User: The target is a TilS substrate-binding domain-containing protein from Saccharomonospora: AARARDGADLLVGVLEPAQAPVRRRVLRRWLLDAGIGDLTDGHLRSVDALVGRWRGQGGVFLPGGVEAYRSRDKLALNFRQSTTGGG

The starting antibody Fv is: VH: EVKLVESGGGLVQPGGSLTLSCATSGFTDDNYLIYWVRQTPEKRLEWVAYIDVKFGDKYYSDAVKGRFTISRDNAKNTLFLQMSRLKSEDTAVYYCARLYNWILDYWGQGTSVTVSS VL: DVVMTQTPLSLPVSLGDQASISCRSSQSLLNNHRHTNLHWYLQKPGQSPKLLIYKVSNRASGVPDRFSGSGSGTDFTLKISRVEAEDLGVYFCSQILSPTSLTFGGGTKLEIK

Predicted starting complex, target first:
């Protein structure tokens, strides 16, 4: 099977030619491995649209303050930064 | 064309309740959040609450947690901010604004809330 | 919380002058693999805030090129090369490291004489 991982990111070029059910399984595992819970089919469809229906749209906001976004040929996660330290 | 229009502001006594509305139009099927942001009499801007209207996730600032509730008319493009146990420090102009690509790119005209005895 | 400090609070200028407004954050706004989400808004008298500069240095649609933004990390600047009468109002910077961390500077009132 094609491996789409590039460290913490996913390669869009590997995902794009895959069929939608395959992309969804890869995306679900990627997000679960990153610790994102409470994912719905809606979340997964929105993240998959960054590959299958790309229009230059903004990233997807996910539970826990996480964003999934596309940068060039990669999907990446943006995690909430801690603000407990102040300065 | 993206538009947000707030309404429902007014004068209310401390401890009272008030519900604000935010009518939205012109939004595409994109990944965005809608914020309530308030501007105090001292002109400081503070976020109050936001909702991901697509997925229903809701979050509140510490200043309003447990007192304010954000909700949505599921058949309409209208958001509500139900405010209860209002305090004088809640006095502000309340804006709804769209966050897209991490930018508050569209703001409504605002609705004024005064909490005074 | 990320504290955004703007200076000056009030900026009186003559028409045609250069103006410079500073915005400093209490912690770095650098974001791994993402643009810096430092934005500038202008609130003209009687109006709501309106996007002016996004992601440090990008002018919003319709914003004249006399406005420029710069900076990195914790220190950011908005410059107006030639102030015009239509520039009157209050300028706010903002940051958003996460959806629950949105904060604004205290504002800078541009006053024209």
């Amino acid at each position: 099977a094609a491996r789409a991982r590039d460290g913490a990111d996913l390669l869009v070029g590997v995902l794009e030619p895959a069929q939608a059910p395959v992309r969804r399984r890869v995306l679900r595992r990627w997000l679960l491995d990153a610790g994102i819970g409470d994912l719905t089919d809606g979340h997964l469809r929105s993240v998959d649209a960054l590959v299958g229906r790309w229009r230059g749209q903004g990233g997807v906001f996910l539970p826990g303050g996480v964003e999934a976004y596309r940068s060039r040929d990669k999907l990446a996660l943006n995690f909430r930064q801690s603000t407990t330290g102040g300065g | 064309e993206v538009k947000l229009v707030e309404s429902g502001g007014g004068l209310v006594q401390p401890g009272g309740s008030l519900t604000l509305s935010c009518a939205t139009s012109g939004f595409t099927d994109d990944n965005y959040l809608i914020y309530w942001v308030r501007q105090t009499p001292e002109k400081r801007l503070e976020w109050v609450a936001y909702i991901d209207v697509k997925f229903g996730d809701k979050y509140y600032s510490d200043a309003v947690k447990g007192r304010f509730t954000i909700s949505r008319d599921n058949a309409k493009n209208t958001l509500f901010l139900q405010m209860s146990r209002l305090k004088s420090e809640d006095t502000a102009v309340y804006y709804c604004a769209r966050l897209y690509n991490w930018i508050l790119d569209y703001w409504g005209q605002g609705t004024s809330v005064t909490v005074s005895s | 919380d990320v504290v955004m400090t703007q200076t000056p609070l009030s900026l009186p200028v003559s028409l045609g002058d250069q103006a410079s407004i500073s915005c400093r954050s209490s912690q770095s706004l650098l974001n791994n693999h993402r643009h810096t989400n430092l934005h500038w808004y202008l609130q003209k008298p009687g109006q709501s805030p309106k996007l002016l500069i996004y992601k440090v240095s990008n002018r919003a649609s319709g914003v004249p090129d006399r406005f420029s933004g710069s900076g990195s990390g914790t220190d950011f600047t908005l410059k107006i090369s030639r102030v015009e009468a239509e520039d009157l109002g209050v300028y706010f910077c903002s940051q958003i490291l996460s959806p629950t961390s949105l904060t604004f500077g205290g504002g800078t009132k541009l006053e024209i004489k």

Where do they meet?

Expert: With each chain numbered sequentially, heavy-chain L33, L99 and W102 surround target F61. Heavy-chain N31 and Y100 hydrogen-bond to the backbone of target G58, and the light chain reaches target E67, Y69, N78 and R80. All structures and binding effects here are computed predictions, not laboratory measurements.

User: What does light-chain P99N do? The proline grazes target F61 and G65.

Expert: It is predicted to diminish binding sharply, so the starting design remains the template. No reliable complex emerges. Proline's rigid ring may hold its loop in shape.

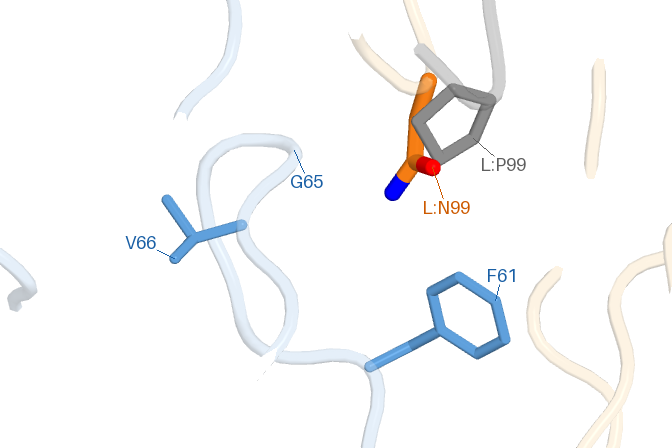
Light-chain P99N near target F61, G65 and V66, with the old side chain gray, the new one orange and target residues blue. The close-ups each come from a single predicted structure, whose polar contacts are dashed; the text goes by what most predictions agree on, which may be fewer bonds.

User: What about heavy-chain D30L/F55Q? D30 forms a salt bridge with target R55, and F55 rests against target G42 and H43.

Expert: This mutant is expected to help and becomes the template. Heavy-chain Q55 keeps the packing and hydrogen-bonds to target S46 and the G42 and H43 backbone. The antibody shifts, losing the salt bridge and heavy-chain K54's bond to target S46. The new bonds may outweigh those losses, though neither substitution is tested alone.

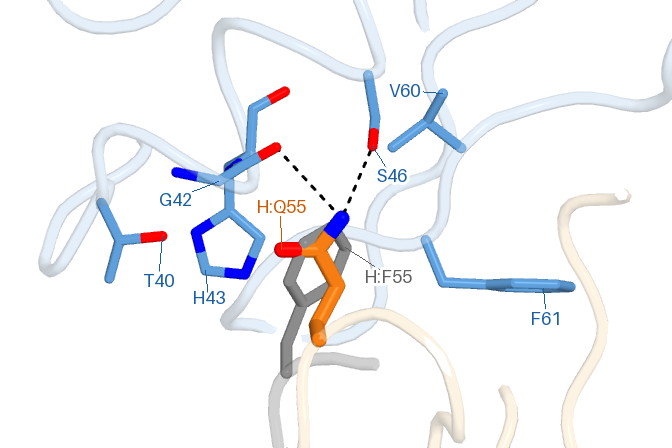
Heavy-chain F55Q near target G42, H43 and S46.

User: And heavy-chain Q55H, replacing that glutamine against the target helix?

Expert: It is predicted to boost binding and is carried forward. Histidine keeps the packing and the bonds to target G42 and S46, losing the one to H43. Its ring may combine phenylalanine's flat surface with glutamine's polarity.

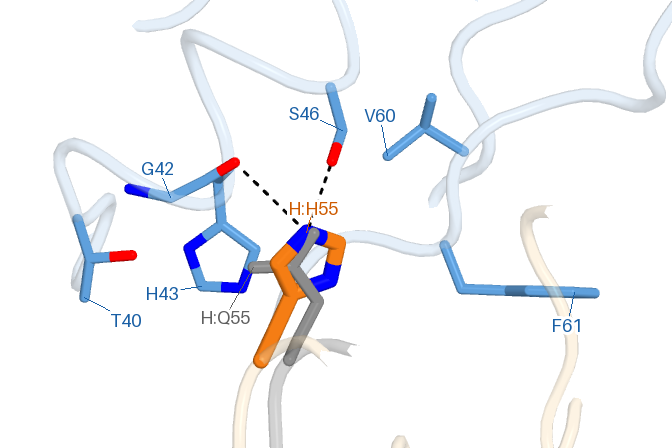
Heavy-chain Q55H near target G42, H43 and S46.

User: How does heavy-chain Y100R fare with light-chain R34K? The tyrosine touches and bonds to target G58, while R34 has no stable contact in this template.

Expert: Predicted binding is essentially unchanged, so the template stays. Heavy-chain R100 bonds to the target G56 backbone instead, and heavy-chain D29 and N31 gain contacts on the same loop, perhaps an even trade.

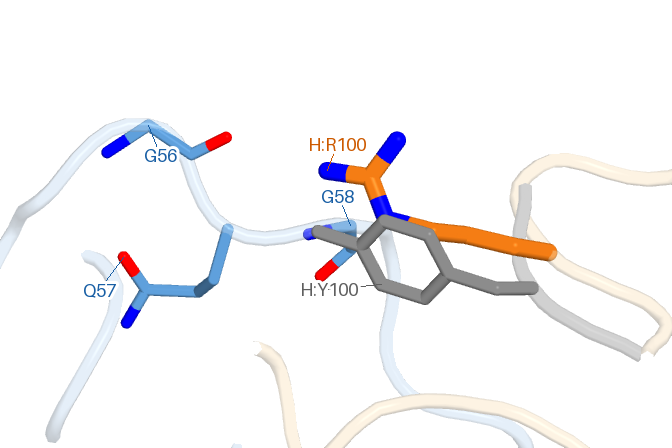
Heavy-chain Y100R near target G56, Q57 and G58.

User: And heavy-chain Y59T/Y100R? Y59 brushes target P63 and G64, and Y100 holds target G58.

Expert: That pairing is expected to hurt and is dropped. The arginine again bonds to target G56, but the threonine makes no lasting contact. Since the previous mutant tolerates Y100R, losing heavy-chain Y59's ring is the likelier cause.

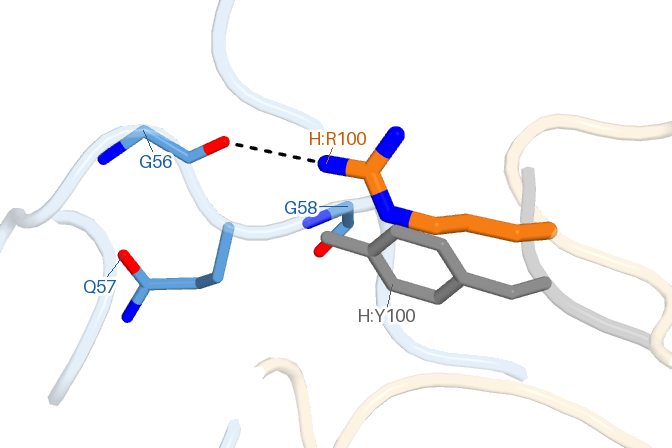
Heavy-chain Y100R beside target G56 to G58.

User: What of heavy-chain L33V/D52S? L33 lies against target F61, which D52 only skims.

Expert: Predicted binding diminishes greatly, and the template is kept. The antibody cannot be placed with confidence. Valine may be too short to cover the target's phenyl ring, but either substitution could be responsible.

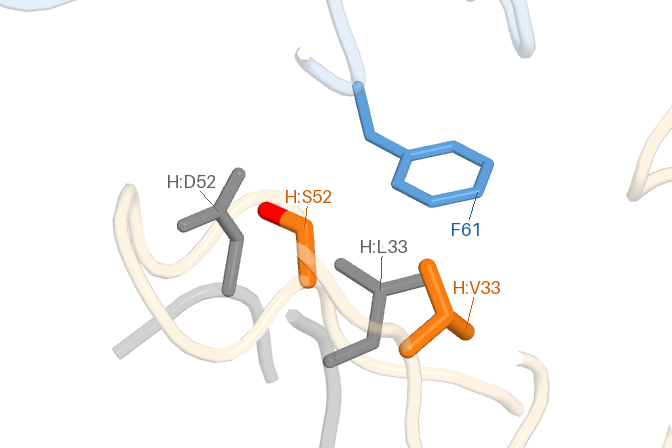
Heavy-chain L33V/D52S near target F61.

User: And heavy-chain D52I/W102T? Both original residues meet target F61, D52 only lightly, and W102 also packs against and bonds to target E67.

Expert: This is expected to hurt badly and is set aside. No dependable binding arrangement appears. Threonine probably cannot replace tryptophan's broad surface, although the isoleucine may contribute too.

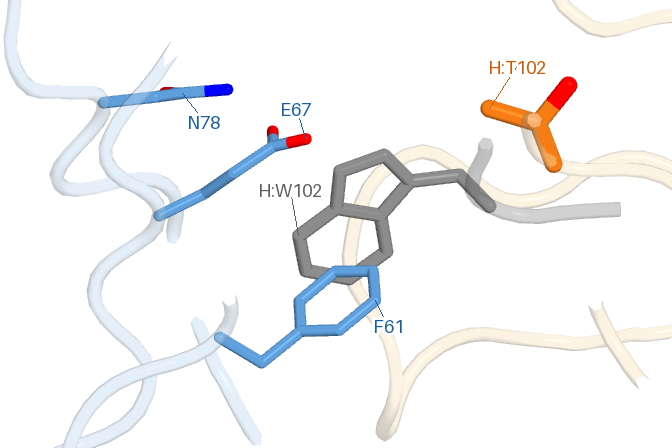
Heavy-chain W102T near target F61, E67 and N78.

User: What happens with heavy-chain Y32R/D52E/N101D? Y32 and D52 graze target F61, and N101 grazes target G58 and G59.

Expert: Binding is predicted to diminish steeply, so the template stands. Of the new residues, only the glutamate touches the target, faintly. The antibody shifts and, despite gains elsewhere, heavy-chain N31 loses target G58 and G59 while heavy-chain L99 loses F61. The added charges may disturb the loops, but no single substitution can be blamed.

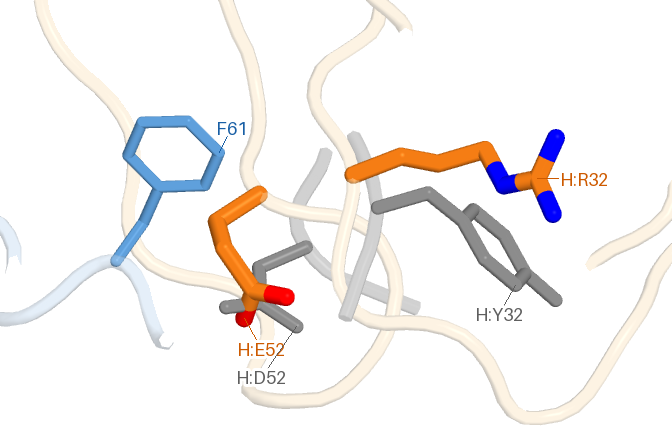
Heavy-chain Y32R/D52E near target F61.

User: What about heavy-chain Y100D, replacing the tyrosine on target G58?

Expert: It is expected to hurt severely and is not kept. Aspartate finds no steady partner, the antibody moves, and heavy-chain N31 loses target G58 through V60. New bonds from heavy-chain K54 and H55 apparently do not compensate. Aspartate probably lacks the reach and the hydrogen-bond donor that tyrosine and arginine offer.

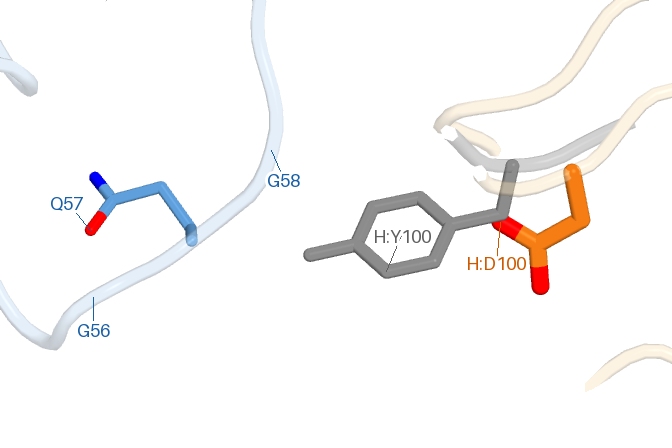
Heavy-chain Y100D near target G56, Q57 and G58.

User: And heavy-chain D29A with light-chain S28T/S98Y? D29 has a salt bridge to target R53 and a backbone bond to target R55. S28 has no stable contact, and S98 sits against target R80.

Expert: The mutant is predicted to diminish binding greatly and is discarded. Its placement is too uncertain to show contacts. A lost salt bridge or crowding by tyrosine could explain it.

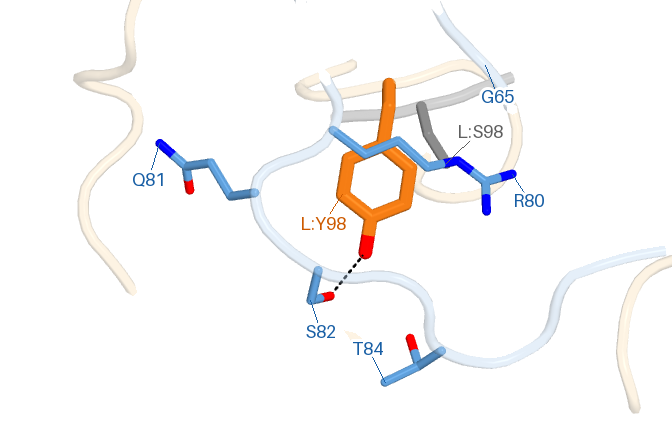
Light-chain S98Y near target G65, R80 and Q81.

User: How about heavy-chain L30D/Y100R with light-chain R34K? L30 skims target R55 and Q57, Y100 holds target G58, and R34 lacks a steady partner.

Expert: Together they are predicted to boost binding, giving a new template. Heavy-chain D30 lies against target Q57 and bonds to the G58 backbone, while heavy-chain R100 bonds to target G56 and packs against G58. Heavy-chain N101 gains a bond to target G59, and light-chain Q27 and N32 to target R80 and L77. Only L30D separates this from the earlier neutral mutant, so aspartate appears to help in this setting, perhaps by anchoring the loop.

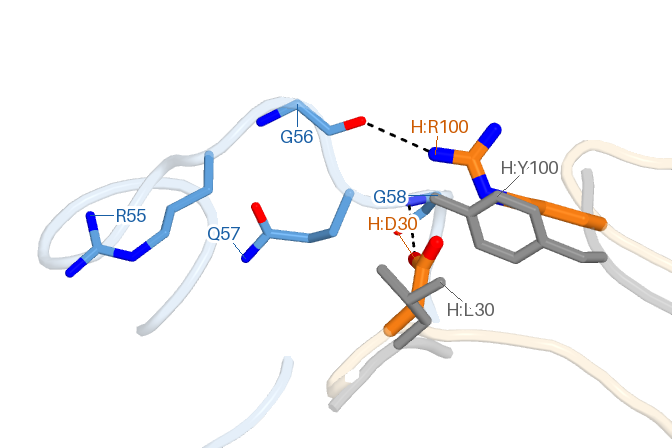
Heavy-chain L30D/Y100R near target R55 to G58.

User: What does heavy-chain N31Q do with light-chain L97D? N31 bonds to target G58 and touches G59 and V60, and L97 rests on target R80.

Expert: The pair is expected to hurt greatly, leaving the template in place. The new aspartate forms a salt bridge with target R80, but the glutamine lacks the G58 bond, and heavy-chain D30 and R100 lose their bonds too. The longer amide may upset a closely spaced network.

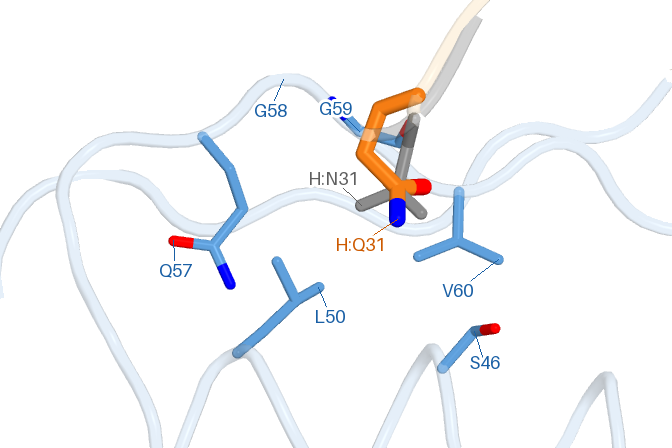
Heavy-chain N31Q near target Q57 to V60.

User: And heavy-chain D52Q alone, where the aspartate just brushes target F61?

Expert: Predicted binding diminishes sharply, so aspartate stays. Glutamine touches F61 just as lightly, yet heavy-chain D30 loses target Q57 and G58, and heavy-chain N31 loses target V60. The local contacts do not explain this, so the aspartate's role may be structural.

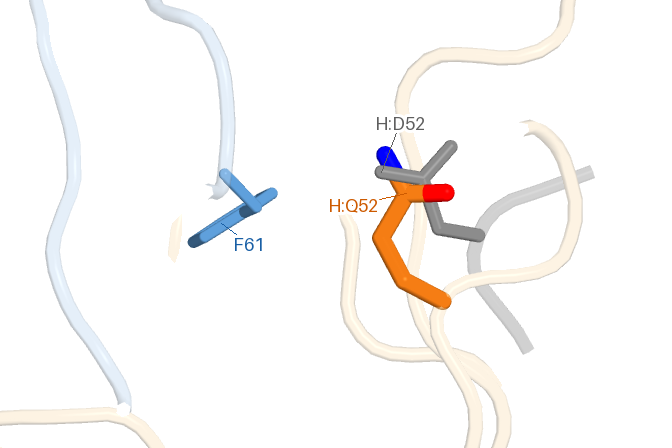
Heavy-chain D52Q near target F61.

User: What about heavy-chain H55F/R100Y? H55 bonds to target G42 and S46, and R100 to target G56.

Expert: Restoring these starting residues is expected to hurt badly, and the template holds. Phenylalanine packs against the helix without hydrogen bonds. Tyrosine returns to target G58, while heavy-chain D30 and N101 lose their bonds to that loop. Losses at both sites plausibly contribute.

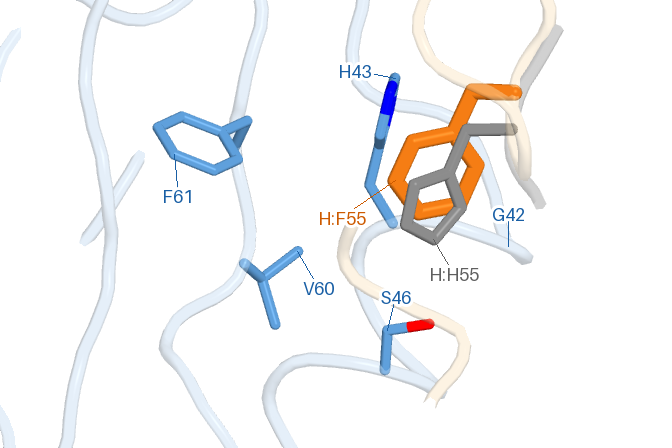
Heavy-chain H55F near target G42, H43, S46 and V60.

User: And heavy-chain R100Y with light-chain L97I/P99Y? R100 holds target G56 and G58, L97 meets target R80, and P99 now lies against target F61 and G65.

Expert: This is predicted to diminish binding heavily and is not adopted. Heavy-chain Y100 bonds to target G58 and light-chain Y99 keeps proline's contacts, but the isoleucine scarcely reaches R80. Neighboring bonds to target G59, N78 and R80 disappear, perhaps because the loops change shape.

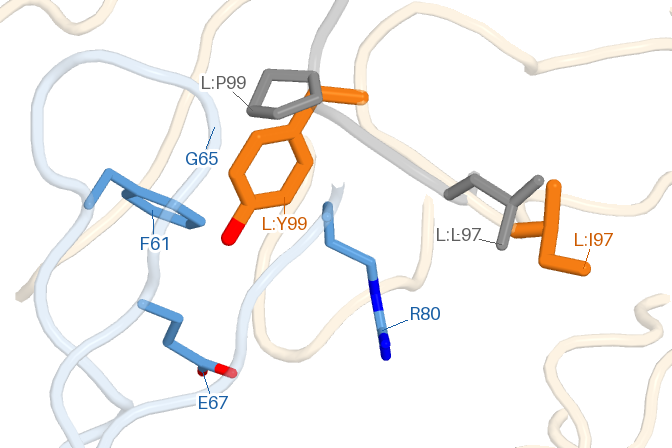
Light-chain L97I/P99Y near target F61, G65 and R80.

User: Which design is best overall, and what does this target want?

Expert: Heavy-chain F55H/Y100R with light-chain R34K is predicted to boost binding greatly over the start, with a confidently modelled interface: VH: EVKLVESGGGLVQPGGSLTLSCATSGFTDDNYLIYWVRQTPEKRLEWVAYIDVKHGDKYYSDAVKGRFTISRDNAKNTLFLQMSRLKSEDTAVYYCARLRNWILDYWGQGTSVTVSS VL: DVVMTQTPLSLPVSLGDQASISCRSSQSLLNNHKHTNLHWYLQKPGQSPKLLIYKVSNRASGVPDRFSGSGSGTDFTLKISRVEAEDLGVYFCSQILSPTSLTFGGGTKLEIK

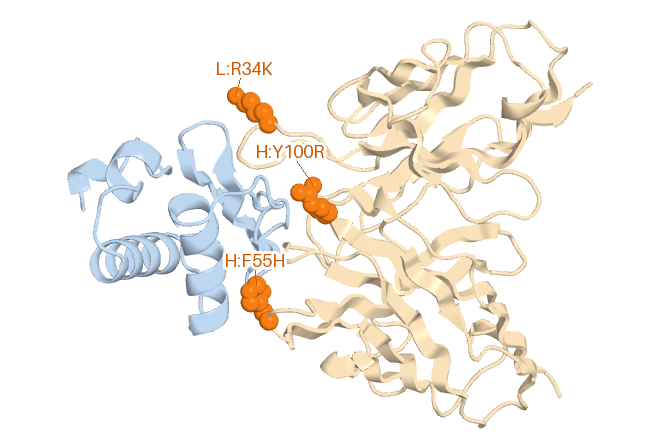
The final complex, with the target pale blue, the binder pale orange and side chains differing from the start as orange spheres.

The predictions favor a hydrophobic cradle for target F61, formed by heavy-chain L33, L99 and W102 and light-chain P99. At the target helix, they prefer a hydrogen-bonding ring, heavy-chain H55. The backbone of the glycine-rich target loop suits short polar side chains at heavy-chain 30, 31 and 101, together with a long donor such as arginine at 100. Light-chain Q27, N31, N32, H33, L97 and S98 add hydrogen bonds and packing along target L77 to R80.

They disfavor aspartate at heavy-chain 100 and every tested replacement of heavy-chain D52 or light-chain P99, even where contact is light. Less certainly, since these changes come in combinations, they argue against shrinking the cradle's side chains or lengthening heavy-chain N31.